Client: My target is the toxin CcdB from Alphaproteobacteria. How can an antibody Fv grip a site that mixes exposed backbone and small nonpolar patches with charged side chains?

Target: MARFDVHRDRDGSLLLDVQTDSLPYLAIRLMVPLFAIEVAPHPLIATLNPVFQFAGGEVAMMTQYAGAVPQKVLGPVLGSLAAEACAIGRALDMLITGI

Starting Fv: VH: EVQLQESGPSLVKPSQTLSLTCSVTGDSKKRASRSWIRKFPGNKLEYMGYISYSGRTFYHPSLKSRISITRDTSKNQYYLQLNSVTTEDTATYYCARGGFDYWGQGTSVTVSS VL: DIVLTQSPATLSVTPGDSVSLSCRASQSVFRLLHWYQQKSHESPRLLIKYATELVSGIPSRFSGSGSGTDFTLSINSVETEDFGMYFCQQTVTKPTTFGGGTKLEIK

Modelled complex:
């Protein structure tokens, strides 16, 4: 389990793990939903809601829907968005600090 | 019900440009990414490229100099152009939705003099 | 590019047999491996996504297993409608790639 892992949620959703790897002991992880671009709510706010390639399609990071999820209920890791770390970091910064 | 349909010429001469259209029908709520894939004789599948929701493109490196993918969002149509075709471009061409859960019926294209 | 090697190339069976089709990746694809069926004169049909998740509407005799580099599509009690080509696809890297296919044919 690592930051930037993409989990399959029990309801079929995709969840991006945005919690630092420096806090592995916490039973709760900060997760951000990834919506398929076809069903993502509009309008998307460019820096806040970056769009990534994942699993052969496009997903929007719905940063403003971030939430705490108990580790024990997370589904399997499907893959990773670690290559997008900078864009993910900017989205989180925008939500939290406005910069 | 979302359906994708490819259309265009079934025969193209070498050195010409192959132009295909993918038309999307049914109730689609949003623009989405579209991919082009082709199947060669002998059942080999090759991913060609896509156009994203925002209109950005990705092209397979082997085709990068000859391929163009564009769209007309008002018509819900997606276009493939492949320049300077050879007999090795003979294939069945498909369009597919991102995630590859919906594929068109395919259109067979032969490149021959 | 990630190479997907499918084996066997052809599998001849009698309806009612149970079969397994293999897909091996040249490097880890995690669970981003998907299985398709393509019958003659039809487009590919997605069967299994994320290595193990059966797509809605696909018969339960189909199942997928594996992660990383070794993946298996299983068909429990093959029916006559199941004959055709089967492809695996990885979606971890660009470009996405497909395996060479396994032909499932009647013995």
């Amino acid at each position: 389990m690592a930051r930037f892992d993409v989990h399959r949620d029990r309801d079929g959703s995709l969840l991006l793990d945005v919690q630092t790897d420096s806090l592995p002991y916490l039973a709760i992880r900060l997760m951000v939903p990834l919506f398929a671009i076809e069903v993502a709510p509009h309008p998307l706010i460019a820096t806040l809601n970056p769009v990534f390639q994942f699993a052969g399609g496009e997903v929007a990071m719905m940063t403003q829907y971030a939430g705490a999820v108990p580790q024990k209920v997370l589904g399997p890791v499907l893959g990773s968005l670690a290559a997008e770390a900078c864009a993910i970091g900017r989205a989180l910064d925008m939500l939290i600090t406005g910069i | 019900e979302v359906q994708l349909q490819e259309s265009g010429p079934s025969l193209v001469k070498p050195s010409q440009t192959l132009s295909l259209t993918c038309s999307v029908t049914g109730d689609s709520k949003k623009r989405a990414s579209r991919s082009w894939i082709r199947k060669f004789p002998g059942n080999k599948l090759e991913y060609m490229g896509y156009i994203s929701y925002s209109g950005r493109t990705f092209y397979h490196p082997s085709l990068k100099s000859r391929i163009s993918i564009t769209r007309d969002t008002s018509k819900n149509q997606y276009y493939l152009q492949l320049n300077s075709v050879t007999t090795e471009d003979t294939a069945t061409y498909y369009c597919a939705r991102g995630g590859f859960d919906y594929w068109g019926q395919g259109t067979s294209v032969t490149v021959s003099s | 590019d990630i190479v997907l090697t499918q084996s066997p190339a052809t599998l001849s069976v009698t309806p009612g047999d149970s079969v397994s089709l293999s897909c091996r990746a040249s490097q880890s694809v995690f669970r981003l491996l998907h299985w398709y069926q393509q019958k003659s004169h039809e487009s590919p049909r997605l069967l299994i996504k994320y290595a193990t998740e059966l797509v809605s509407g696909i018969p339960s005799r189909f199942s997928g297993s594996g992660s990383g580099t070794d993946f298996t599509l299983s068909i429990n009690s093959v029916e006559t409608e199941d004959f055709g080509m089967y492809f695996c696809q990885q979606t971890v890297t660009k470009p996405t790639t497909f395996g060479g296919g396994t032909k499932l044919e009647i013995k």

Consultant: It has to match shape while satisfying the polar groups it covers. All structures and binding outcomes here are computed, not measured. Numbering is sequential along each chain. Binder residues carry VH or VL, and the rest are the target's. The parent is the best design so far.

Client: In the first trial, would VH Y53N outcompete the parent?

Consultant: No, it would plausibly lose by a wide margin. VH Tyr53, in CDR-H2, rests against Ile37 and hydrogen-bonds to Glu58 through its backbone. Asparagine yields no reliable pose, perhaps because a small amide cannot replace the ring's packing.

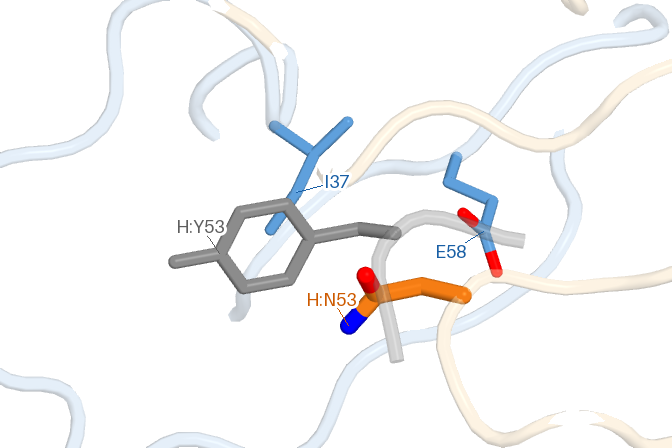
VH Y53N near Ile37 and Glu58, with the old side chain gray, the new one orange and target residues blue. Throughout, dashed lines are the polar contacts of just the one model drawn; the text goes by what most predictions agree on, which may be fewer bonds.

Client: How would binding shift with VL L32F?

Consultant: It would likely weaken sharply. VL Leu32, in CDR-L1, nestles against Phe54, Ala55 and Leu78. Phenylalanine is also hydrophobic, yet no convincing complex emerges, suggesting its ring fits this patch poorly.

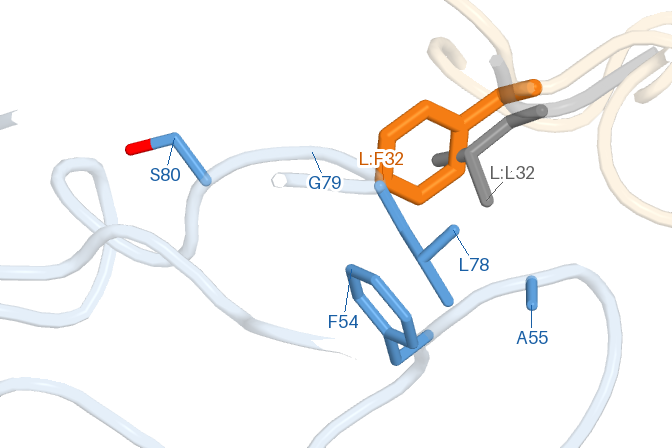
VL L32F laid onto the parent's pose, near Phe54, Ala55 and Leu78.

Client: I need something at least as good as the parent. Does VH G99Y clear that bar?

Consultant: Yes, it is predicted to surpass it, and becomes the parent. VH Gly99, in CDR-H3, only grazes Ala55, Gly56 and Gly57. Tyrosine lies against Ala55 and Gly57, makes a backbone-to-backbone hydrogen bond with Gly56, and bonds to the backbone of Glu58. Glycines leave the main chain accessible, which probably suits a flat ring with a polar tip.

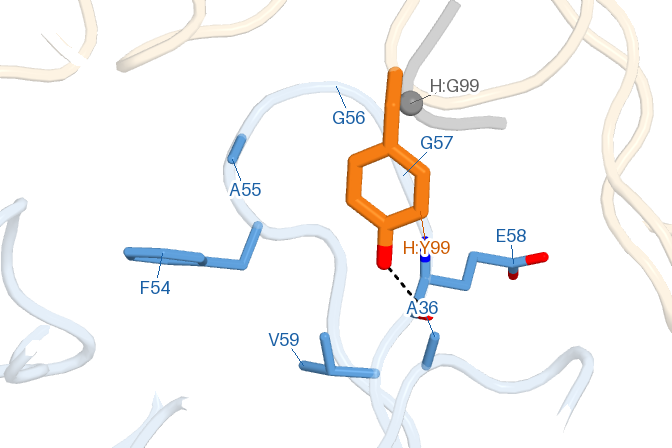
VH G99Y beside Ala55, Gly56, Gly57 and Glu58.

Client: Which binds more tightly, the parent or a variant with VH Y53Q, VL R31T and VL Y50G?

Consultant: The parent, by far, in the predictions. Its VH Tyr53 covers Ile37 and Val51. VL Arg31 meets Pro76 and Leu78, and VL Tyr50, in CDR-L2, meets Arg8, Ala55 and Leu78. The variant shrinks all three and has no dependable pose, so I cannot apportion blame.

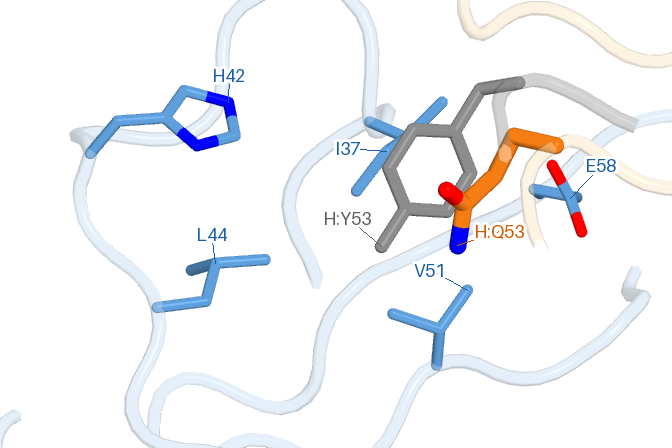
VH Y53Q near Ile37, Val51 and Glu58.

Client: Does combining VH Y53F, VL F30G and VL T91R gain or lose affinity?

Consultant: It is predicted to lose a great deal, with no credible pose. The ring at VH 53 survives, but VL Phe30 no longer has a side chain to cover Gly79. Arginine may also crowd Ala55 and Gly56, where VL Thr91 of CDR-L3 sits. These effects cannot be separated.

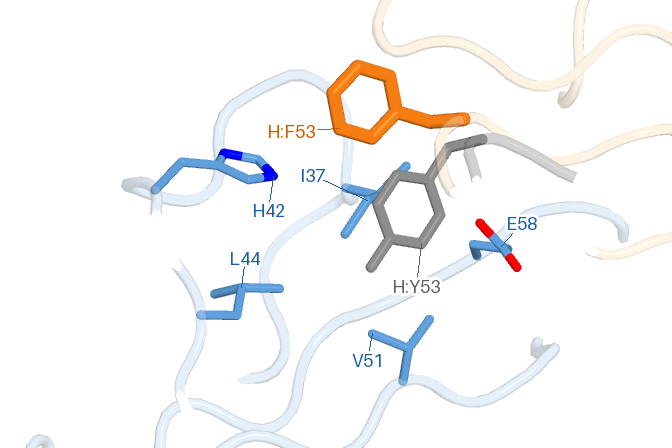
VH Y53F near Ile37, Val51 and Glu58.

Client: Would VL R31F beat the parent?

Consultant: No, it would plausibly fall far behind. Besides its packing, VL Arg31 shares a backbone hydrogen bond with Leu78. Phenylalanine could in principle keep that bond, but the placement becomes uncertain. A rigid ring may be unable to follow arginine's flexible path past Pro76.

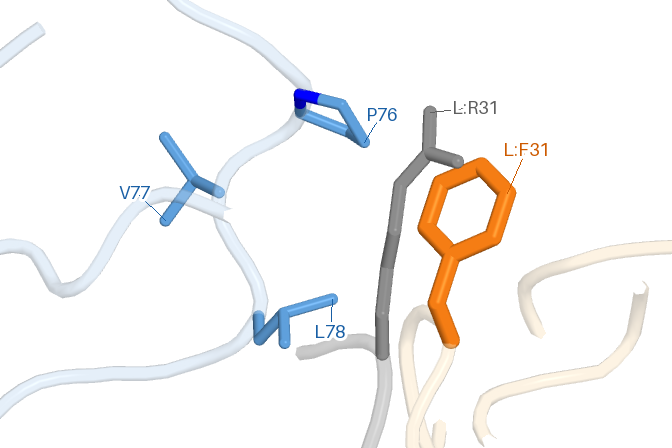
VL R31F beside Pro76, Val77 and Leu78.

Client: What happens to binding with VH Y99Q, VL V29T and VL R31Y together?

Consultant: It would likely weaken greatly, and no trustworthy pose remains. VL Val29 only brushes Leu78, whereas VH Tyr99 and VL Arg31 both pack and hydrogen-bond. Another ring at VL 31 echoes the previous trial, though any of the mutations could contribute.

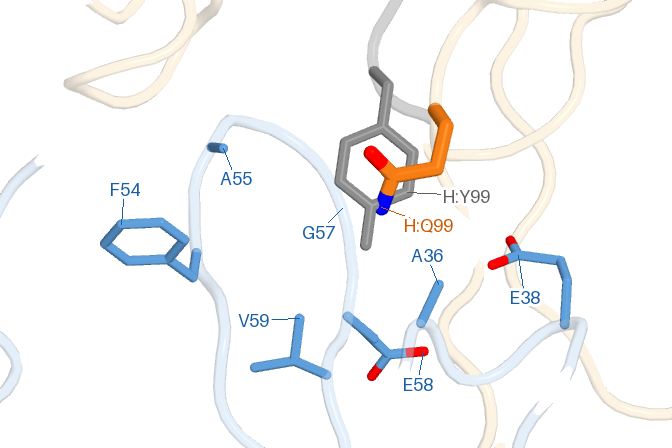
VH Y99Q near Ala55, Gly57 and Glu58.

Client: Does VH Y99Q alone at least match the parent?

Consultant: No, it is expected to fall short, though less severely. Glutamine just skims Glu38, giving up tyrosine's packing and hydrogen bonds, and VL Arg31 slips off Pro76. The VL mutations therefore seem to have added to the previous loss.

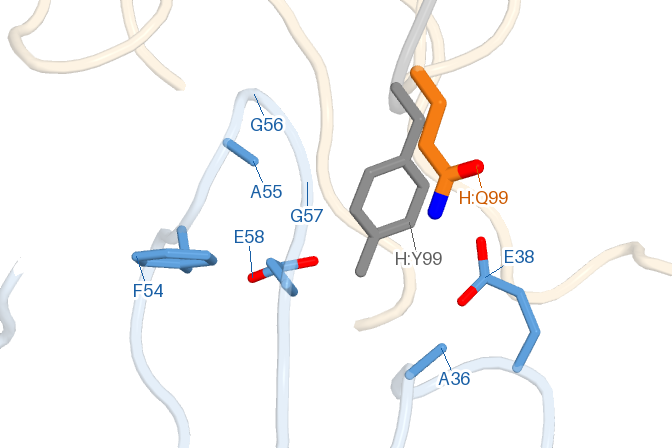
VH Y99Q near Glu38, Ala55, Gly56, Gly57 and Glu58.

Client: Compare VL F30L with the parent. Which holds the target more tightly?

Consultant: The predictions favor the parent. Phenylalanine lies on Gly79, while leucine hardly reaches it or Leu78. VL Arg31 loses its backbone bond to Leu78, and VH Arg31 leaves His42. New packing by VH Lys29 on His42 and VH Ser33 on Glu58 apparently does not compensate.

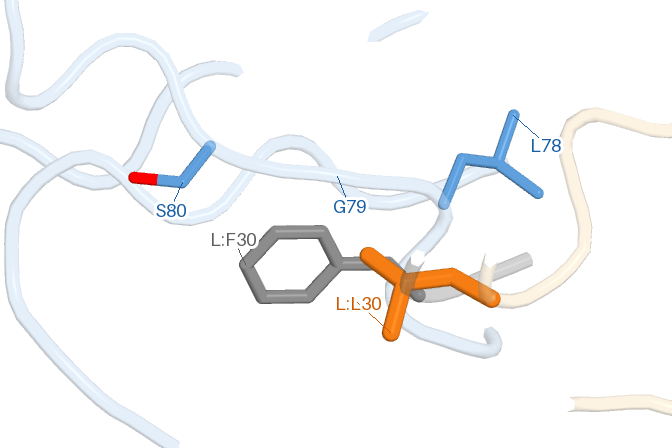
VL F30L beside Leu78, Gly79 and Ser80.

Client: Does affinity rise or fall with VH Y99R?

Consultant: It is predicted to fall. Arginine forms a salt bridge with Glu38 but abandons tyrosine's contacts from Ala55 to Glu58. Like the glutamine result, this suggests that fitting that stretch matters more than reaching Glu38.

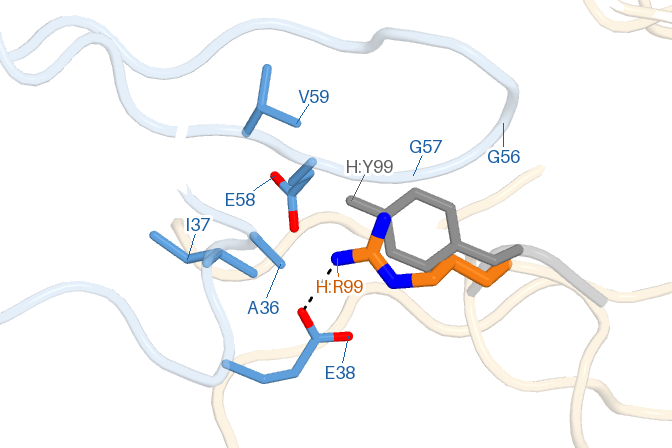
VH Y99R near Glu38, Gly56, Gly57 and Glu58.

Client: Would VH G98A outcompete the parent?

Consultant: Yes, plausibly, and it is carried forward. VH Gly98 grazes Gly56, and alanine makes only light contact with Glu38, Gly56 and Gly57. However, neighboring VH Tyr99 now packs against Gly56 too. Alanine restricts backbone motion, so it may steady CDR-H3.

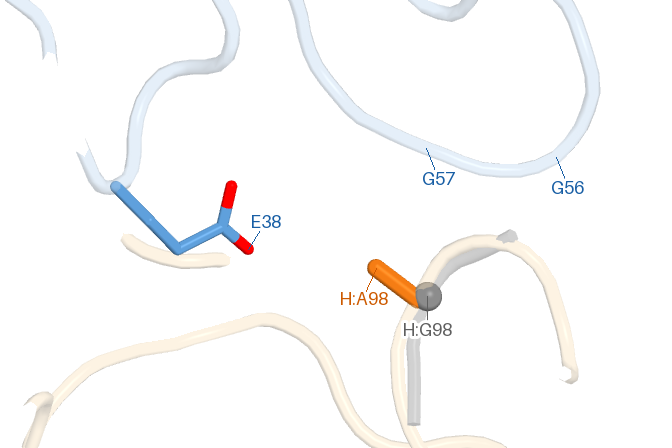
VH G98A near Glu38, Gly56 and Gly57.

Client: How would binding respond to VH A32S, VL F30M and VL P95L together?

Consultant: It would probably strengthen, making this the new parent. VH Ser32, in CDR-H1, meets Glu38 as alanine does. VL Met30 keeps Gly79 covered, perhaps reaching where branched leucine cannot, and VL Leu32 now touches Gly79 too. Neither residue at VL 95 has a lasting target contact. No single mutation can take the credit.

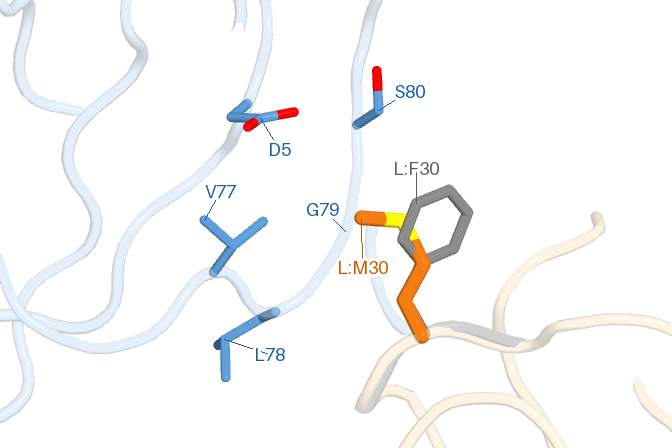
VL F30M near Leu78, Gly79 and Ser80.

Client: Is VH Y53H at least as good as the parent?

Consultant: Yes, it is predicted to be about level, so the parent stays. Histidine keeps tyrosine's packing on Ile37, Val51 and Glu58, along with the backbone bond. It adds a side-chain hydrogen bond to Glu58, and VH Arg31 engages His42, without evident benefit. Given the asparagine result, a ring may be what counts.

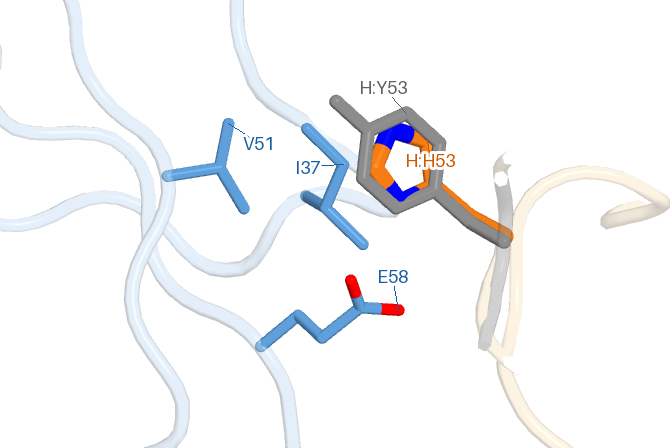
VH Y53H beside Ile37, Val51 and Glu58.

Client: Which is the tighter binder, the parent or a variant with VH S33R, VL L32W and VL Y50K?

Consultant: The parent, by a large predicted margin. Where serine grazes Glu58, VH Arg33 forms a salt bridge and hydrogen-bonds to Gln53 and the Gly57 backbone. VL Trp32 keeps most of leucine's packing and bonds to the Leu78 backbone, while VH Arg31 picks up His42.

But VL Lys50 loses all of tyrosine's contacts, possibly repelled by Arg8. VH Tyr50 also leaves Gln53, VH Phe100 leaves Gly56, and VH Tyr99 loses its bond to Glu58. The new bonds seem not to repay this disruption, though no one mutation is isolated.

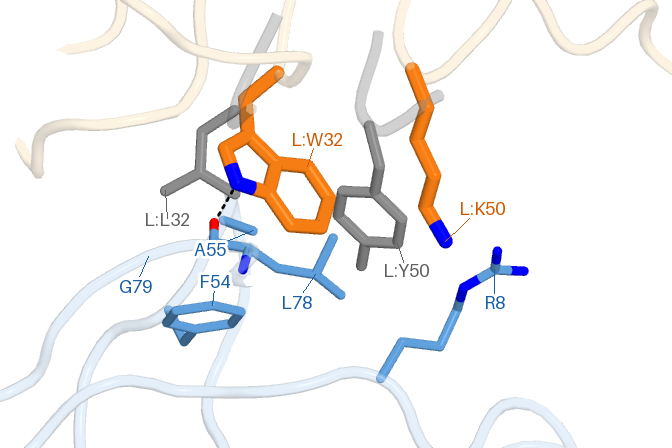
VL L32W and VL Y50K near Arg8, Phe54, Ala55 and Leu78.

Client: Does VH Y50R gain or lose affinity?

Consultant: Neither, in the predictions, and the parent is kept. This CDR-H2 tyrosine packs against Gln53, whereas arginine hydrogen-bonds to it, apparently an even trade.

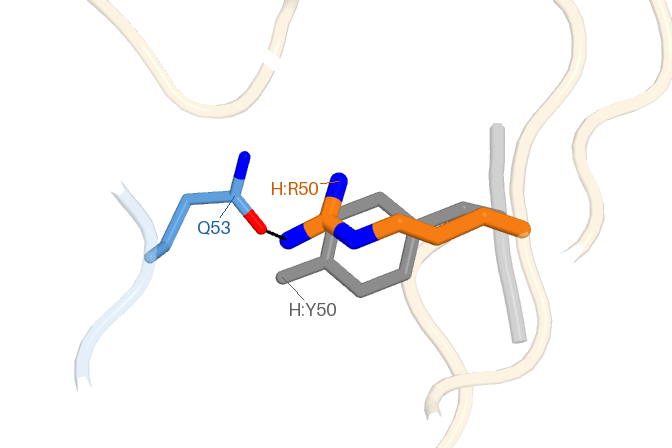
VH Y50R beside Gln53.

Client: Which design is best overall?

Consultant: The one carrying VH A32S, G98A and G99Y with VL F30M and P95L. It is predicted to bind far better than the start, with a confidently modelled interface.

Final Fv: VH: EVQLQESGPSLVKPSQTLSLTCSVTGDSKKRSSRSWIRKFPGNKLEYMGYISYSGRTFYHPSLKSRISITRDTSKNQYYLQLNSVTTEDTATYYCARAYFDYWGQGTSVTVSS VL: DIVLTQSPATLSVTPGDSVSLSCRASQSVMRLLHWYQQKSHESPRLLIKYATELVSGIPSRFSGSGSGTDFTLSINSVETEDFGMYFCQQTVTKLTTFGGGTKLEIK

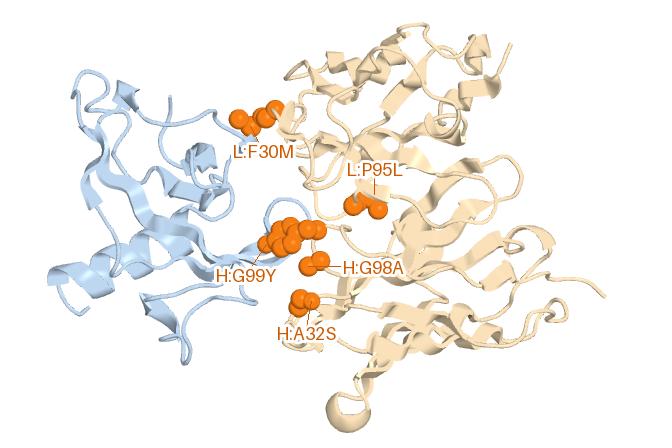
The final complex, with the target pale blue, the binder pale orange and side chains that differ from the start as orange spheres.

Client: What does this target want from a binder?

Consultant: The predictions favor close packing with backbone hydrogen bonds along Ala55 to Glu58 and around Leu78. That means tyrosine at VH 99, alanine beside it at VH 98, and tyrosine or histidine at VH 53 over Ile37 and Val51. VH 50 accepts tyrosine or arginine against Gln53.

In VL, they favor methionine or phenylalanine at 30, arginine at 31 and leucine at 32. VL Tyr50 also looks worth keeping, although it is never changed alone.

They argue against aromatic rings at VL 31 or 32, leucine at VL 30, asparagine at VH 53, and trading the close fit of VH Tyr99 for a salt bridge.